# Mutations in a nanobody against 8-oxo-dGTP diphosphatase

The surface covered by this nanobody (VHH) comprised a helical patch near the target's C-terminus and a neighboring β-strand. The target was 8-oxo-dGTP diphosphatase from Gammaproteobacteria. All structures and binding outcomes described here were computed, not measured.

Target sequence: MDLIRSVAWLHVENNKILCVRTKGKDKFYIPGGKIDQGENSTAALLREINEELGVTLDENSILPATTITAIAHDDSAGRDVEMQCFFAQYSGSISENSEIEEIKWVGSEFQEICAPAAQLAIEFLAQHHKIRI

Starting binder sequence: QVQLVESGGGLVQAGGSLRLSCAASGSEGPIFYMGWYRQAPGKQREVVATSSKRSSTIYADSVKGRFTISRDNDKNTVDLQMNNLKPEDTADYYCRASALQDPHRVIPYWGQGTQVTVSS

Predicted complex (target, then binder):
Amino acid sequence: MDLIRSVAWLHVENNKILCVRTKGKDKFYIPGGKIDQGENSTAALLREINEELGVTLDENSILPATTITAIAHDDSAGRDVEMQCFFAQYSGSISENSEIEEIKWVGSEFQEICAPAAQLAIEFLAQHHKIRI
Amino acid sequence: QVQLVESGGGLVQAGGSLRLSCAASGSEGPIFYMGWYRQAPGKQREVVATSSKRSSTIYADSVKGRFTISRDNDKNTVDLQMNNLKPEDTADYYCRASALQDPHRVIPYWGQGTQVTVSS
């Protein structure tokens, strides 16, 4: 099966998870993106988060959280995404950059507004008591 | 490994009803989502309905109002009540579950499928 390989930053503040929505899209995603050919997951994470949110993740704080396989939202080929998720500390001020239309701190409404991989990430966080939903 | 066993398929006249059942066993962690997909001959597999462990449900537009998904979290089962069946509902129906395996992986599992044939 063809997989879309990606990385994502699981960032919780005040019992809500940081999510983003790309210009022209209808669903929220966990901040992150595809791993480029020849790029390792840590490098992809640092690059994508800086591009999307304008912050610098502390590379030494990066900690694997989970790997999630889910149906890719809006994929015309019907592929799954394999999303490697990380915790990390950051510096800077979070803002919408690049292709990001909206940042949202998501709570209990996640099933209505988030793409499948993001929904599973939030279920993971709830299962491990990182967020109450 | 998670095992999914479907049942309830068969032959039914157009306008009739069937109830599909899927039971999951062997999961090391919670099953976040269970649901039904279908594949007609020569077509891509498509989602029919899914249910979260929190009773949130999603349906394909083509089955809304006719199909009802229900989930029993204690038994790890998901049922699909299919009413007012049409010939275009003819397909192999597959159960899918997304489950936490090992505390670090969320993995999808598929059943072997059960055939539904709707005759005119």

Numbering is sequential along each chain rather than by an antibody scheme. Initially, binder F32 and Y33 in CDR1 lay against the target helix bearing Q119, L120, E123, F124 and Q127. CDR2 reached target Q111 and E123, while the CDR3 backbone paired with the target strand at T67 and T69. All mutations were in the binder.

## L100→E/V106→P

In the prediction, L100→E/V106→P seemed to diminish affinity greatly relative to the starting design. Binder L100 had rested on target F124, and binder V106 had formed backbone hydrogen bonds with target T67 and T69. No reliable pose emerged. Proline lacks the amide hydrogen used in strand pairing, and glutamate brought charge to a nonpolar contact, so either could have been responsible.

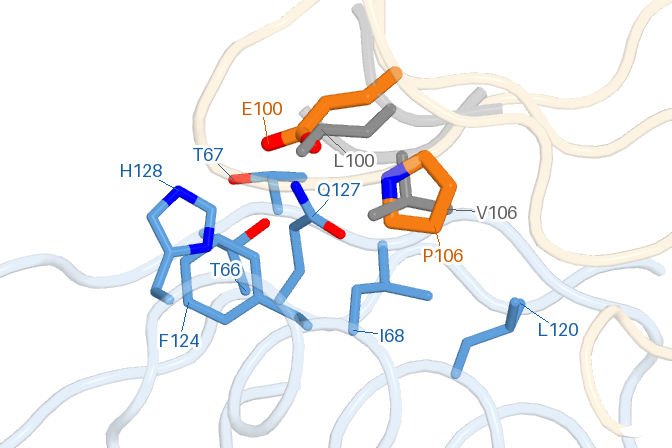
L100→E/V106→P is overlaid on the earlier pose, with old side chains gray, new ones orange, and target residues, including T67, L120 and F124, blue. Only one of the repeated predictions is pictured each time, with dashes for its possible hydrogen bonds; only those that persist from model to model count as bonds in the text.

## L100→W/H104→F

The binder was modified through L100→W/H104→F, and its predicted affinity fell sharply. The backbone of binder H104 had bonded to target T66 and T67, but this candidate could not be placed with confidence. Phenylalanine could in principle have kept those bonds, whereas tryptophan may have crowded target F124.

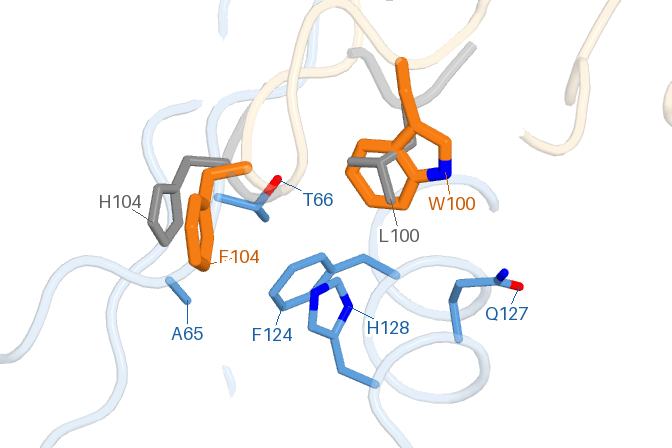
L100→W/H104→F is shown near target T66, F124 and H128.

## K53→H/R54→Y

K53→H/R54→Y was likely a major setback for modelled binding. Binder K53 had no stable partner, but R54 had formed a salt bridge with target E123 and leaned on target I133. The new pose was uncertain, plausibly because tyrosine could not replace the positive charge.

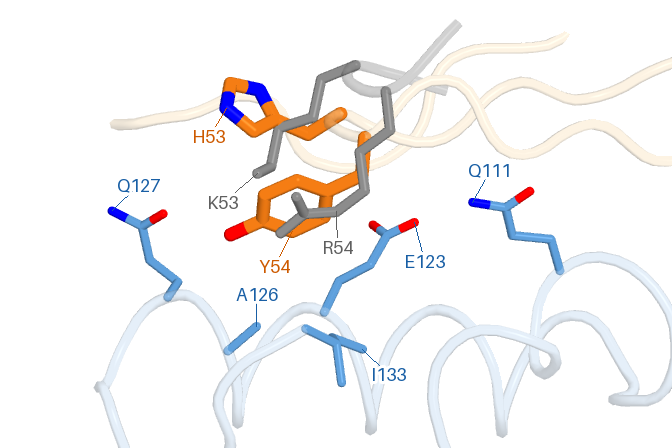
K53→H/R54→Y is shown with target Q111, E123 and I133.

## F32→Y/Y33→I

Taken as a pair, F32→Y/Y33→I appeared to strongly disfavor predicted binding. Binder F32 had contacted target L120, E123, F124 and Q127, while binder Y33 had hydrogen-bonded to target Q119. An added hydroxyl and a β-branched neighbor may have fitted the helix poorly, although there was no dependable pose to confirm this.

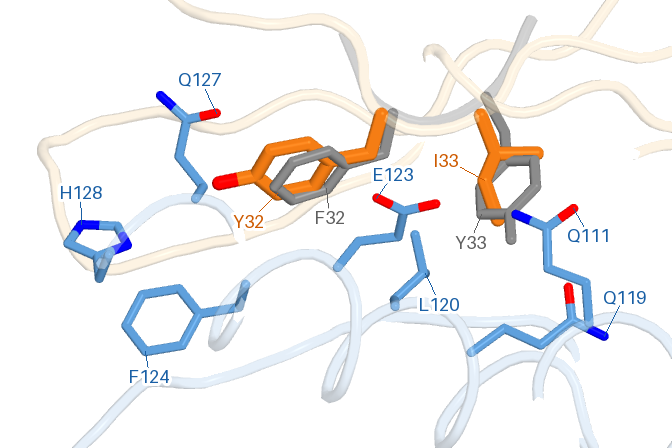
F32→Y/Y33→I is shown beside target Q119, L120, E123 and F124.

## F32→P/V106→M

Where F32→P/V106→M was made, computed affinity slipped. Binder P32 reached only target Q127, and binder M106 lay against target L120 and F124 without valine's strand pairing. The nanobody shifted: its framework Y37 left target I71 for Q119, and its V47 met target Q111 and E112. These contacts apparently did not make up for those lost.

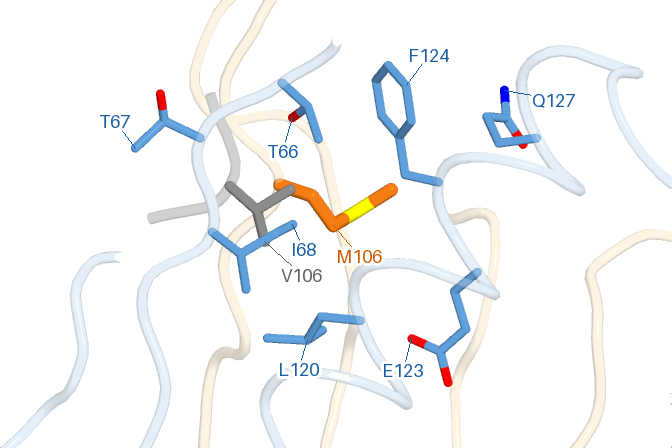
V106→M is shown with target T67, I68, L120 and F124.

## R54→G/S98→T

R54→G/S98→T seemed to diminish predicted affinity severely. Glycine removed the side chain that paired with target E123, and threonine added a methyl group where binder S98 had met target L120. With no trustworthy pose, the effects of lost charge and added bulk remained conjectural.

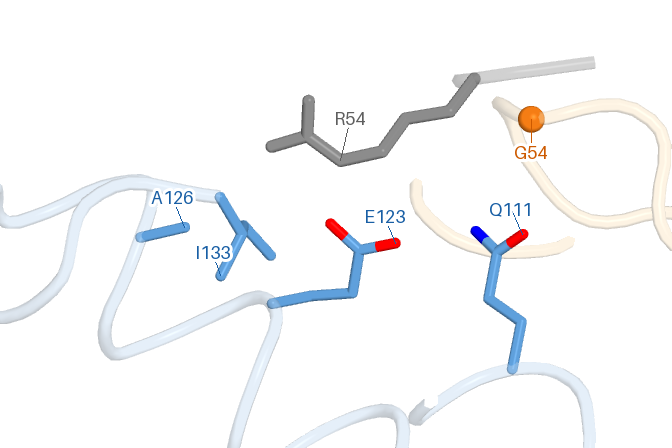
R54→G is shown near target Q111, E123 and I133.

## S56→F/H104→N

Through S56→F/H104→N, predicted affinity rose, and this candidate replaced the starting design as the running best. Binder F56 traded serine's hydrogen bond to target Q111 for packing across Q111 and E112. Binder N104 retained the backbone bonds to target T66 and T67. An aromatic ring covering the methylene groups of polar side chains could explain the gain, but neither mutation was tested alone.

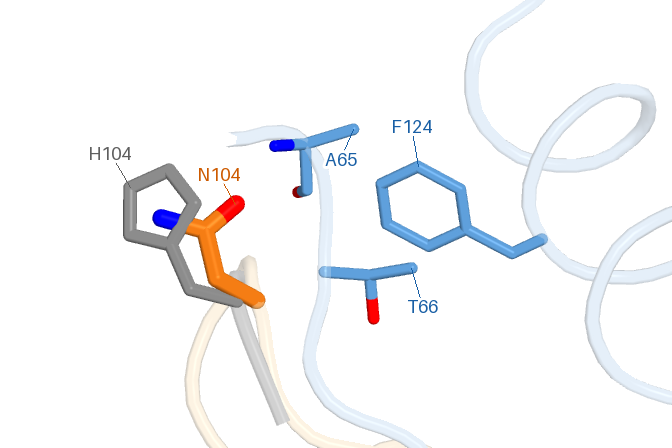
H104→N is shown beside target A65, T66 and F124.

## G29→D/I58→T

G29→D/I58→T was likely a wash for predicted affinity and was not retained. Binder position 29 had no lasting contact before or after, and position 58 lost only a glancing one with target Q111. Binder L100 newly reached target H128, without evident net benefit.

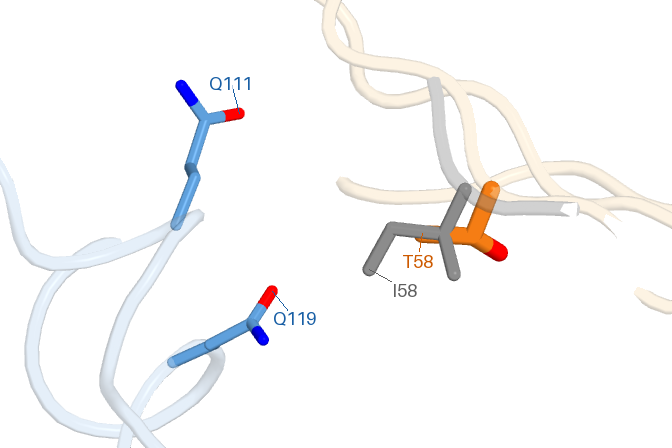
I58→T is shown with target Q111 and Q119.

## L100→V/V106→Y

Taken together, L100→V/V106→Y appeared to disfavor modelled binding heavily. No convincing pose was found. The shorter valine may have reached target F124 less well, and tyrosine may have been too large for the space that binder V106 had filled beside target I68 and L120.

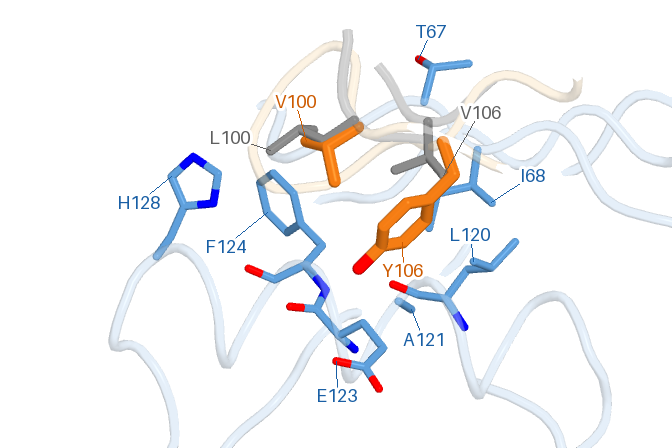
L100→V/V106→Y is overlaid on the earlier pose near target I68, L120 and F124.

## Y33→W/S52→T

Where Y33→W/S52→T was made, expected affinity dropped steeply. Binder Y33 and S52 had hydrogen-bonded to target Q119 and Q111, respectively. Both replacements were bulkier, suggesting crowding, but their contacts could not be established.

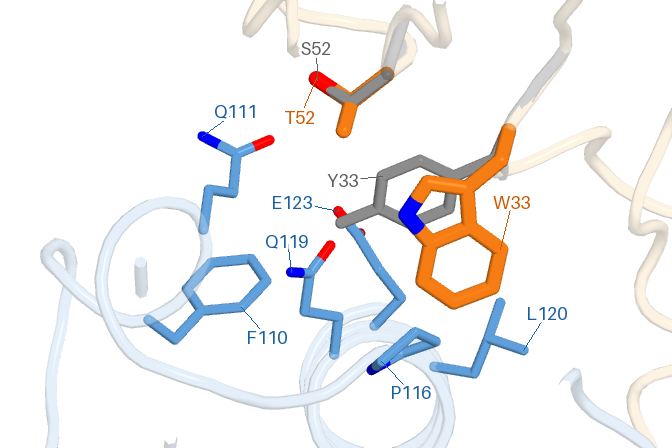
Y33→W/S52→T is overlaid on the earlier pose near target Q111, Q119 and E123.

## Y33→T/N104→R

Y33→T/N104→R seemed to diminish computed affinity greatly, leaving the pose unresolved. Threonine may have been too short and polar to cover target L120 as tyrosine had. Binder N104 had bonded through its backbone, so its contacts said little about arginine's effect.

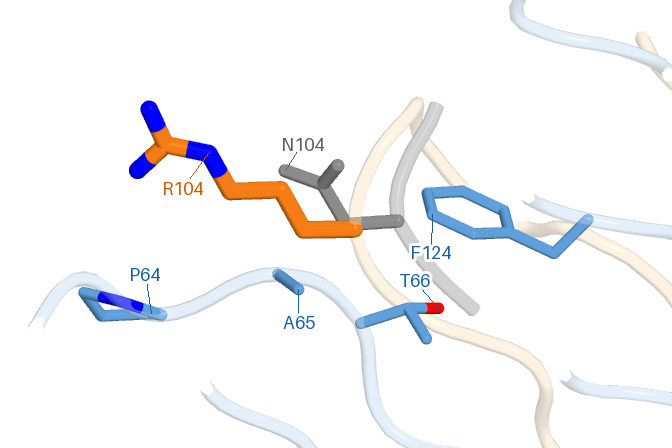
N104→R is shown near target A65, T66 and F124.

## Y33→R/L100→P

The binder was altered through Y33→R/L100→P, and its predicted affinity fell far below that of the running best. No pose was credible. Arginine introduced charge where tyrosine had met target L120, while proline removed the leucine resting on target F124 and may have distorted CDR3.

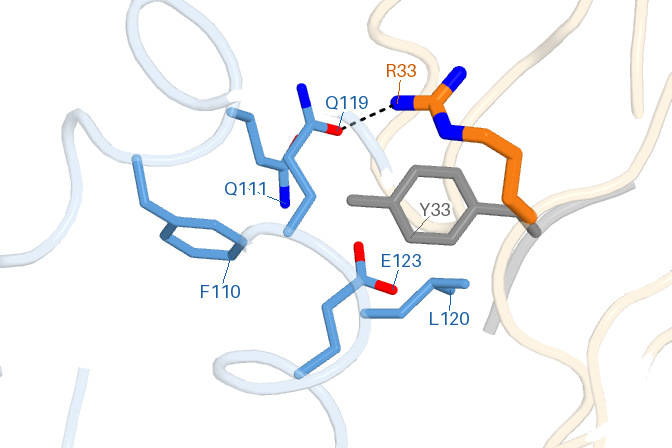
Y33→R is shown with target Q119, L120 and E123.

## F56→L/S98→I

F56→L/S98→I was predicted to be a large setback. Binder L56 still touched target Q111 but no longer E112, and binder I98 remained against target L120. Binder F32 lost target F124 and Q127, although binder R54 and L100 gained target F110 and H128, respectively. The larger residue at position 98 may have disturbed the fit along the helix.

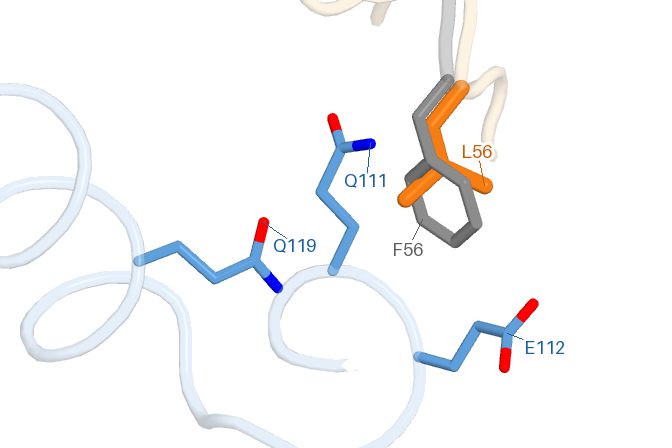
F56→L is shown beside target Q111, E112 and Q119.

## R105→Y/P108→Q

In combination, R105→Y/P108→Q appeared highly unfavorable to predicted binding. Binder R105 had only grazed target T66 and T67, and binder P108 had rested on target T69. The new contacts were indeterminate, but losing proline's rigidity may have loosened the strand-pairing segment.

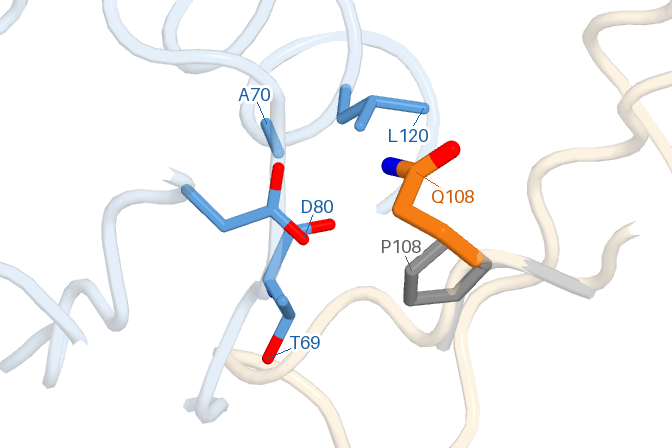
P108→Q is overlaid on the earlier pose near target T69, A70 and D80.

## S98→A/N104→H

Where S98→A/N104→H was made, modelled affinity declined sharply. Binder A98 lost contact with target L120, and binder H104 lacked the backbone bonds to target T66 and T67. Histidine had made those bonds in the starting design, so the loss probably depended on its combination with binder A98 or F56.

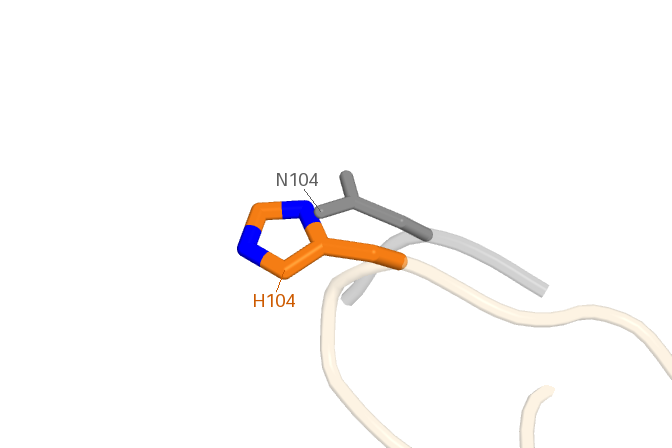
N104→H is shown with the earlier binder overlaid on the candidate's pose.

## Y33→M/P103→G

Y33→M/P103→G seemed to enhance predicted affinity, and both mutations entered the running best. Binder M33 only brushed target Q119 and L120, so tyrosine's hydrogen bond was dispensable here. Binder G103 formed a backbone hydrogen bond to target H128, where proline had made no consistent contact. Glycine's flexibility may have allowed that approach, though its contribution was not isolated.

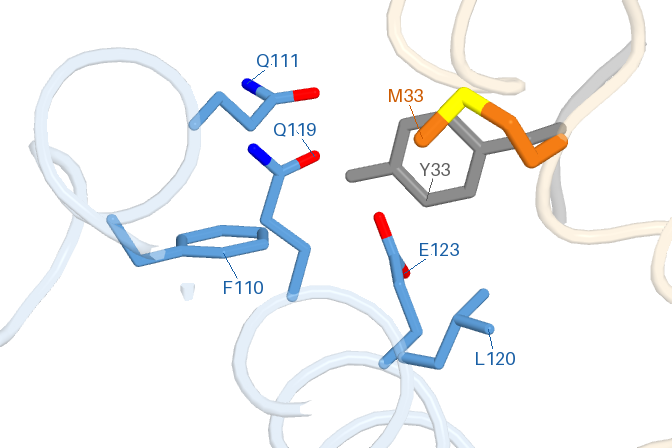
Y33→M is shown with target Q119, L120 and E123.

## F32→L/K53→I

Through F32→L/K53→I, computed affinity rose, giving a new running best. Binder L32 kept target E123, F124 and Q127 but gave up L120, against which binder M33 now settled. Binder I53, like the lysine, only skimmed target E123 and Q127. Binder S52 moved its hydrogen bond from target Q111 to E123, while binder R54 and F56 lost packing with target Q111 and E112, respectively. The smaller leucine may have let its neighbors sit better on the helix.

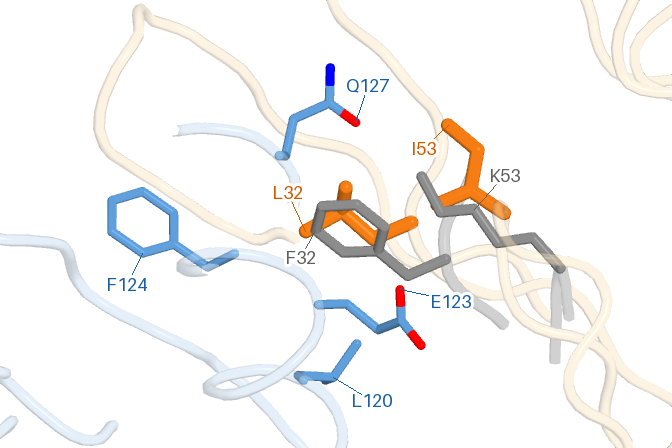
F32→L/K53→I is shown beside target L120, E123, F124 and Q127.

## L100→P/N104→E

L100→P/N104→E was likely a setback for predicted affinity and was discarded. Binder E104 preserved the backbone bonds to the strand, but P100 lost target F124. Binder L32 moved from target F124 and Q127 to L120, binder S52 returned to target Q111, and binder I53 met target E123. Reduced coverage of target F124 was a plausible cause.

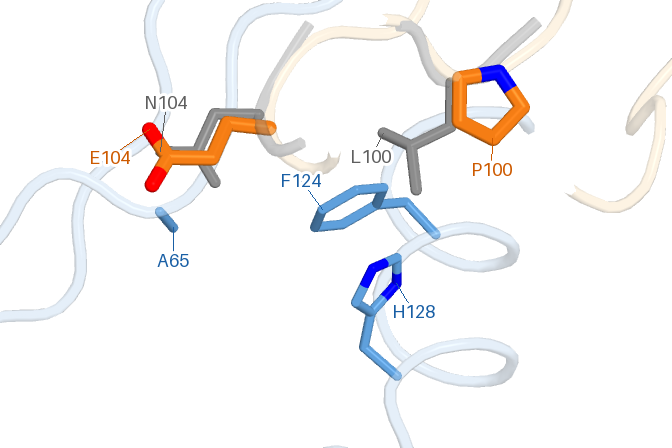
L100→P/N104→E is shown near target A65, F124 and H128.

## F32→L/Y33→M/K53→I/S56→F/P103→G/H104→N

The best design overall carried these mutations. It was predicted to bind far better than the starting design, with a confidently modelled interface.

Final binder sequence: QVQLVESGGGLVQAGGSLRLSCAASGSEGPILMMGWYRQAPGKQREVVATSSIRSFTIYADSVKGRFTISRDNDKNTVDLQMNNLKPEDTADYYCRASALQDGNRVIPYWGQGTQVTVSS

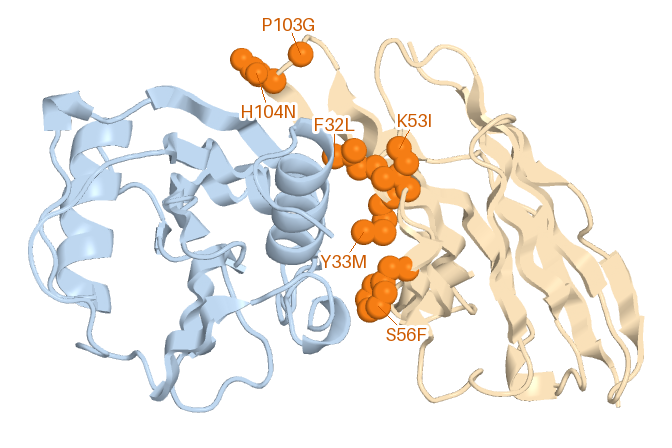
The whole final complex is shown with the target pale blue, the binder pale orange and the mutated side chains as orange spheres.

## What the predictions favored

Because mutations came in pairs, preferences at single positions remained inferences. Along the target strand, the predictions favored backbone pairing through binder N104 and V106, flanked by flexible G103 and rigid P108. Compact valine suited target I68 and L120. Binder R105 and K64 added salt bridges to target E82 and E112, respectively.

On the helical patch, the predictions favored medium-sized nonpolar side chains, with binder L32 and L100 over target F124 and binder M33, alongside small S98, at target L120. Target E123 was matched by a hydroxyl at binder position 52 and a positive charge at 54, and target Q111 by an aromatic ring at binder position 56.

The predictions argued against replacing binder R54, S98, L100 or V106, since every candidate that did so fared worse. They also disfavored candidates with β-branched, charged or very bulky residues at binder position 33, and those that broke the strand pairing or drew the binder away from target F124.